The starting design was an antibody Fv directed at an acyl carrier protein from Streptomycetaceae, which it engaged mainly through CDR-L1, CDR-L3 and CDR-H3. All structures and binding effects described here come from computational prediction, not measurement.

Target: MITVTTGITSTGAILERVTAMLEEKLGLLPEEVTPQARFKEDLGLDSLDMVELLTIVETELGTAVDDEVALSLATIGDVLDYLAAHRPTGAGA

Starting design: VH: EVQLVESGGSVVQPGRALRLSCAASGITLSNYDMYWVRQAPGKGLEWLGYISDDGDSIYYADSVKGRFTISRDNSKNTLYLQMNSLRIEDTAVYYCAKGLDDDDGVFRGLDVWGQGTTVTVSS VL: QSVLTQPRSVSGSPGQSVTISCTGTSSGVGQLRVVSWYQQHPGKAPKFMIYDDSKRASGVPDRFSGSKSGNTASLIISGLQAEDEADYYCSSSIRGPRPVFGGGTQLTVL

Numbering is sequential along each chain; antibody residues are marked VH or VL, and unmarked residues are the target's. VL Arg33 formed salt bridges with Asp46 and Asp49, and the VL Gly96 backbone hydrogen-bonded to Asp49. VL Arg95 paired with Glu32 and bonded to the backbone of Leu26 and Leu43. VL Val29 rested on Gly27, while VH Asp104 and Val106 lay along Asp46, Ser47 and Leu48.

The first trial combined VH G105S with VL Q31R/P97R. VH Gly105 had grazed Asp46 and VL Pro97 had grazed Gly44, whereas VL Gln31 had no steady contact. The swaps were predicted to weaken binding greatly. No reliable pose emerged, leaving the cause unresolved.

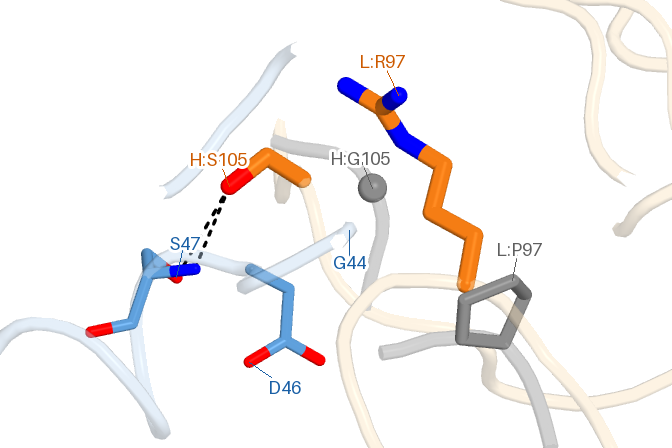
VH G105S and VL P97R near Gly44, Asp46 and Ser47, with old side chains gray, new ones orange and target residues blue. In every panel, a dashed line is a polar contact in that particular model; the description keeps to bonds found in a majority of the models.

VL V29W/R95I/P97L altered the residues facing Gly27 and Gly44, along with the arginine linking Glu32 to the target backbone. This variant underperformed badly in silico. Its placement was uncertain, plausibly because isoleucine cannot reproduce arginine's charge or side-chain hydrogen bonds.

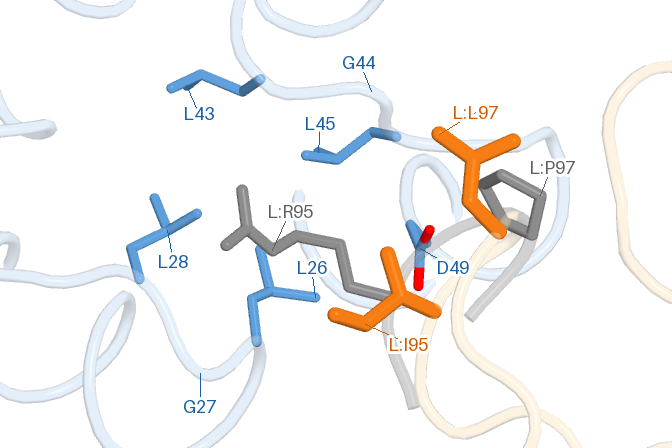
VL R95I/P97L overlaid on the earlier pose, near Leu26, Leu28, Leu43 and Gly44.

In the third trial, VH Y59F/G105D replaced a tyrosine skimming Leu43 and Gly44 and the glycine beside Asp46. The pair was predicted to strengthen binding and became the best design so far. VH Phe59 settled against Gly44, and VH Asp105 hydrogen-bonded to Ser47 and took over an Asp46 contact from VH Val106. A carboxylate suits a serine hydroxyl, though either swap may have supplied the gain.

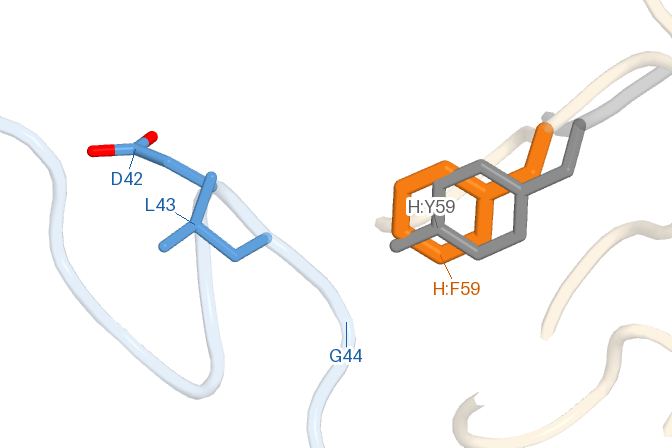
VH Y59F beside Asp42, Leu43 and Gly44.

VH F59Y with VL R33Q then changed the ring on Gly44 and the arginine that bridged Asp46 and Asp49 while touching Leu48. The result was expected to be a far weaker binder. It had no dependable pose, and since the starting design had accommodated tyrosine, the lost positive charge was the likelier cause.

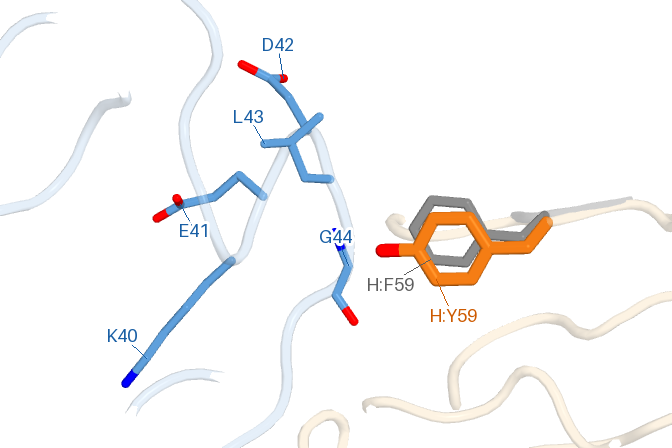
VH F59Y overlaid on the earlier pose, beside Lys40 through Gly44.

The fifth trial was VL V29I/V34I/I94V. VL Val29 now shared a backbone hydrogen bond with Glu24, VL Val34 brushed Leu48, and VL Ile94 brushed Leu26 and Asp49. Predicted binding was essentially unchanged, and the swaps were not kept. VL Ile29 met Gly27 and VL Val94 met Leu26, but VL Arg95 lost its Leu26 bond, suggesting that contacts had merely been traded.

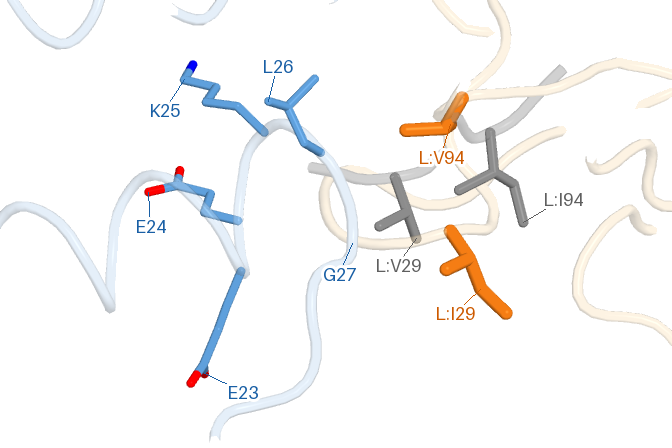
VL V29I/I94V beside Glu23 through Gly27.

Next, VH F59Y and VL G28D/V34Y changed the ring on Gly44 and residues lightly touching Glu24 and Leu48, respectively. This combination underperformed in silico. VH Tyr59 still covered Gly44 and VL Tyr34 reached Leu48, but VL Asp28 made no steady contact, perhaps repelled by Glu24. VH Asp105 also loosened against Ser47, and VL Arg95 lost its Leu26 bond.

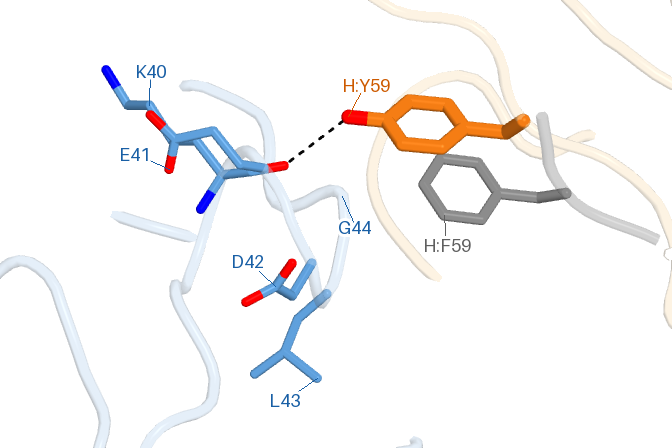
VH F59Y beside Lys40 through Gly44.

VL R33Q/G96N/R98L involved the arginine bridging both aspartates, the glycine bonded to Asp49, and an arginine bonded to the Leu43 backbone. The variant was predicted to bind much more weakly. It could not be placed reliably; removing two positive charges probably suited this acidic surface poorly.

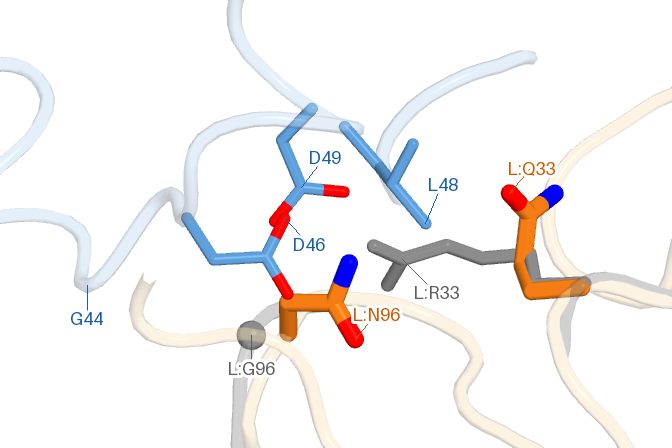
VL R33Q/G96N overlaid on the earlier pose, near Asp46, Leu48 and Asp49.

The eighth trial, VH D105S/V106P/F107H, rewrote a CDR-H3 stretch in which the aspartate bonded to Ser47, the valine lay against Leu48 and the phenylalanine grazed Asp46. A far weaker binder was expected. No trustworthy pose was found, and proline may have distorted the loop by restricting its backbone.

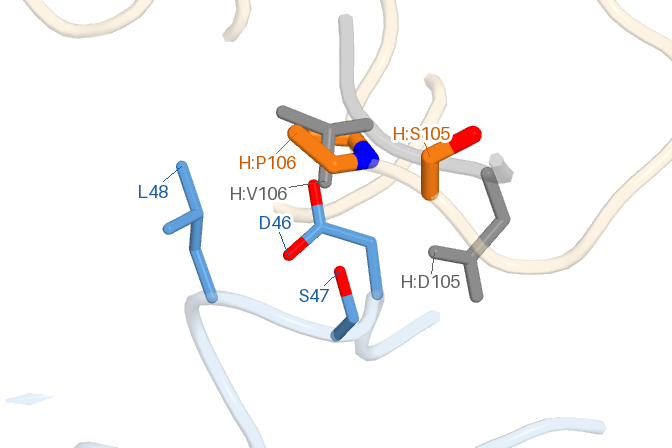
VH D105S/V106P beside Asp46, Ser47 and Leu48.

VH F107W and VL S27G/Q31R changed that same phenylalanine and two CDR-L1 residues lacking steady contacts. Together they outperformed the best design so far in silico and were carried forward. VL Arg31 lay along Lys25 and Leu26, bonding to the Lys25 backbone, while VL Gly27 skimmed Glu24. Backbone hydrogen bonds formed from VH Trp107 to Asp46, VL Gly28 to Glu24, and VH Asp104 and Asp105 to Ser47, although VH Asp105 gave up earlier contacts. Better seating of both loops may explain the gain. VL Arg31 had also appeared in the first trial, so it was no guarantee alone.

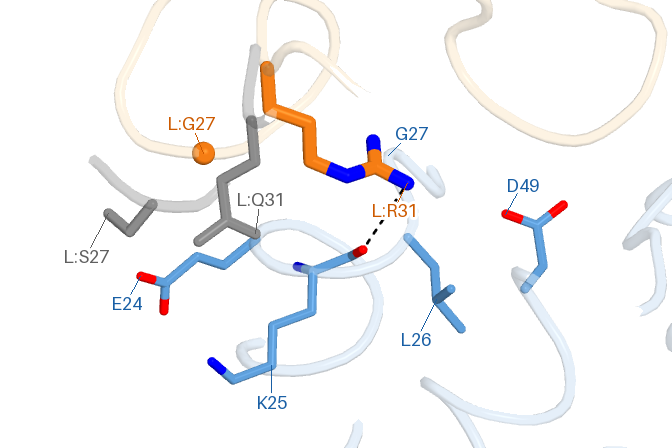
VL S27G/Q31R near Glu24, Lys25, Leu26 and Asp49.

In the tenth trial, VH D105S and VL V34Y/P97R replaced the aspartate whose backbone bonded to Ser47 and the residues brushing Leu48 and Gly44. These swaps were predicted to weaken binding. VH Ser105 only grazed Asp46, VL Tyr34 found no steady partner, and VL Arg97 skimmed Gly44 and Leu45. Nothing apparently compensated for the lost Ser47 bond.

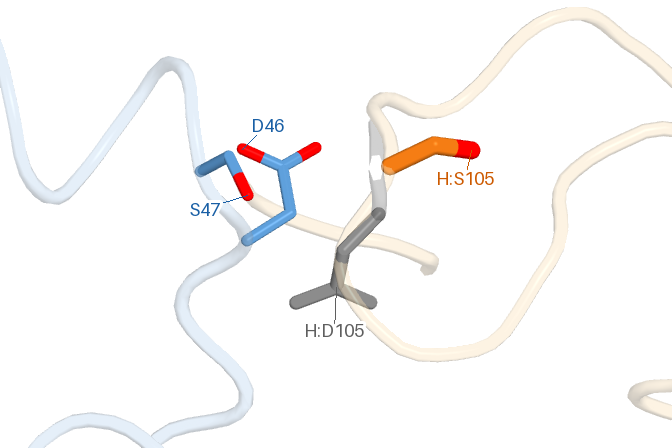
VH D105S beside Asp46 and Ser47.

VL R33S/R95L exchanged both the arginine paired with Asp46 and Asp49 and the one holding Glu32, Leu28 and the backbone of Gly27 and Leu43. In silico, the variant underperformed severely. Its pose was unresolved, consistent with the loss of charged anchors that neither serine nor leucine could replace.

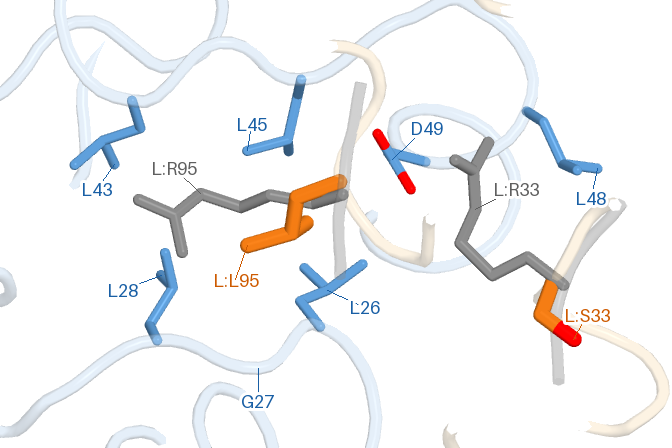
VL R33S/R95L overlaid on the earlier pose, near Gly27, Leu28, Leu43 and Asp49.

VH F59I/D105N with VL P97Q altered the ring now covering Asp42 through Gly44, the aspartate bonded to Ser47 and the proline near Gly44. Much weaker binding was predicted. Yet VH Asn105 still bonded to Ser47, VL Gln97 bonded to the Gly44 backbone, VH Ser57 engaged Lys40 and Glu41, and VL Arg98 paired with Glu32. VH Ile59 only skimmed the surface the ring had covered, but the contacts did not explain so large a drop.

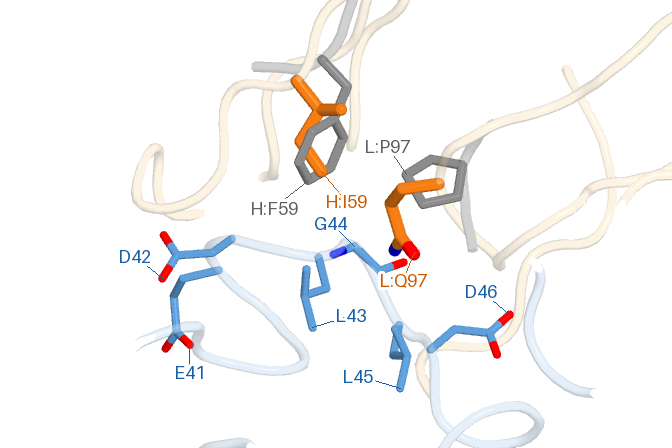
VH F59I and VL P97Q beside Glu41 through Asp46.

The thirteenth trial, VL R33T/G96K/R98N, changed the arginine and glycine engaging Asp49, plus an arginine now loosely touching Glu32, Asp42 and Leu43. The variant was expected to be a much weaker binder. No convincing pose remained, suggesting that a nearby lysine could not stand in for the arginines, or crowded the space glycine had left.

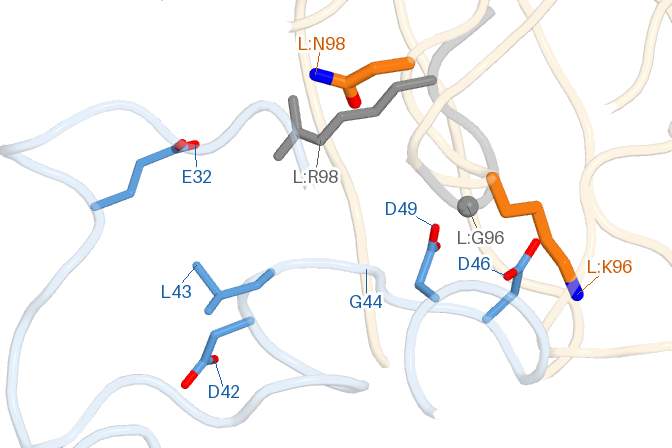
VL G96K/R98N overlaid on the earlier pose, near Glu32, Leu43, Asp46 and Asp49.

VH S57I/V106T and VL V34Y replaced a serine grazing Lys40 and Glu41 and two valines at Leu48, the VH one in closer contact. This design was predicted to bind more tightly and became the best design so far. VH Thr106 contacted both Asp46 and Leu48, fitting its partly polar character, while VH Ile57 stayed peripheral. VL Tyr34 and Arg33 lay against Leu48, and VL Arg31 gained a salt bridge with Asp49. Fuller enclosure of Leu48 may have helped, though VL Tyr34 had also appeared in two underperforming variants.

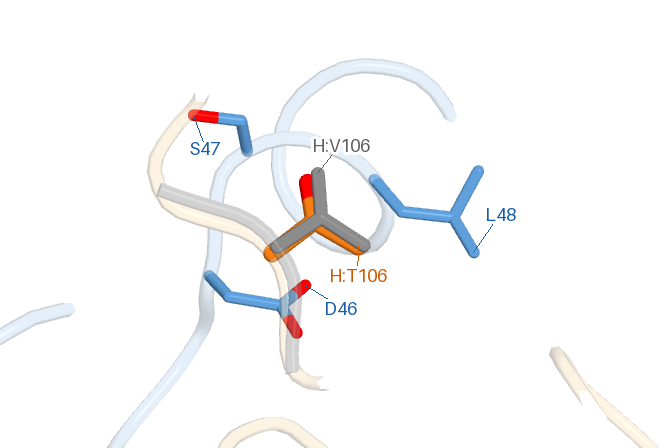
VH V106T beside Asp46, Ser47 and Leu48.

VH F59T with VL G96Q/R98S changed the ring against Asp42 and Gly44, the glycine bonded to Asp49 and the arginine brushing Leu43. The swaps were predicted to weaken binding sharply. Without a reliable pose, lost aromatic coverage, crowding and reduced charge all remained possible causes.

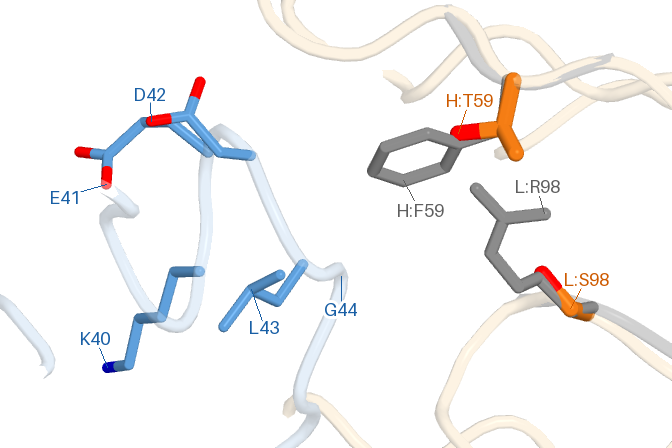
VH F59T and VL R98S overlaid on the earlier pose, beside Lys40 through Gly44.

VL S26G/R95A/R98V replaced a serine without steady contacts, the arginine anchored to Glu32, Gly27 and Leu43, and the arginine at the edge of Leu43. This variant underperformed by a wide margin in silico. Its placement was uncertain, probably because alanine could neither reach nor bond to those partners.

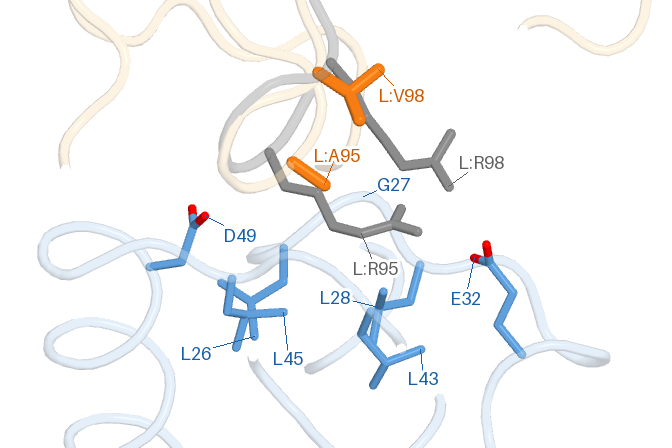
VL R95A/R98V overlaid on the earlier pose, near Gly27, Leu28, Glu32 and Leu43.

The best design overall came from the fourteenth trial and carried VH S57I/Y59F/G105D/V106T/F107W and VL S27G/Q31R/V34Y. It had a confidently modelled interface and was predicted to bind far more tightly than the starting design.

Final design: VH: EVQLVESGGSVVQPGRALRLSCAASGITLSNYDMYWVRQAPGKGLEWLGYISDDGDIIFYADSVKGRFTISRDNSKNTLYLQMNSLRIEDTAVYYCAKGLDDDDDTWRGLDVWGQGTTVTVSS VL: QSVLTQPRSVSGSPGQSVTISCTGTSGGVGRLRYVSWYQQHPGKAPKFMIYDDSKRASGVPDRFSGSKSGNTASLIISGLQAEDEADYYCSSSIRGPRPVFGGGTQLTVL

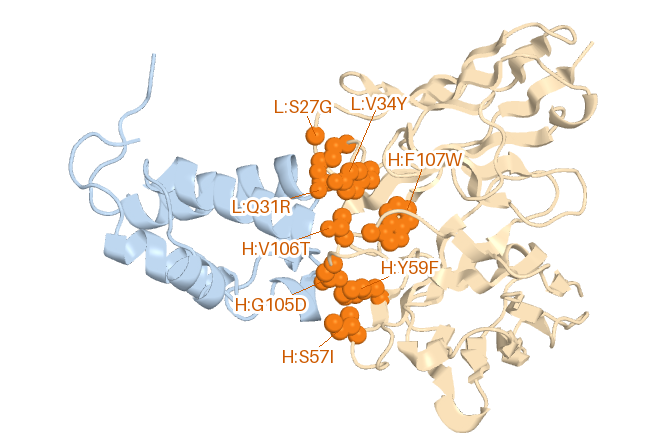
The whole final complex, with the target pale blue, the antibody pale orange and side chains differing from the start as orange spheres.

For this target, the predictions favored long, positively charged side chains: VL Arg33 at Asp46 and Asp49, VL Arg31 at Asp49 and the Lys25 backbone, and VL Arg95 at Glu32 and the backbone of Gly27 and Leu43. Around these anchors they favored phenylalanine at VH 59 over Gly44, and threonine at VH 106 with tyrosine at VL 34 against Leu48. Backbone hydrogen bonds from VH Asp105, VH Trp107, VL Gly28 and VL Gly96 completed the interface.

The predictions argued against removing VL Arg33, Arg95 or Arg98, enlarging VL Gly96, losing the ring at VH 59, or replacing VH Asp105 or VL Pro97. Because every trial combined swaps, these preferences remain inferences about individual positions.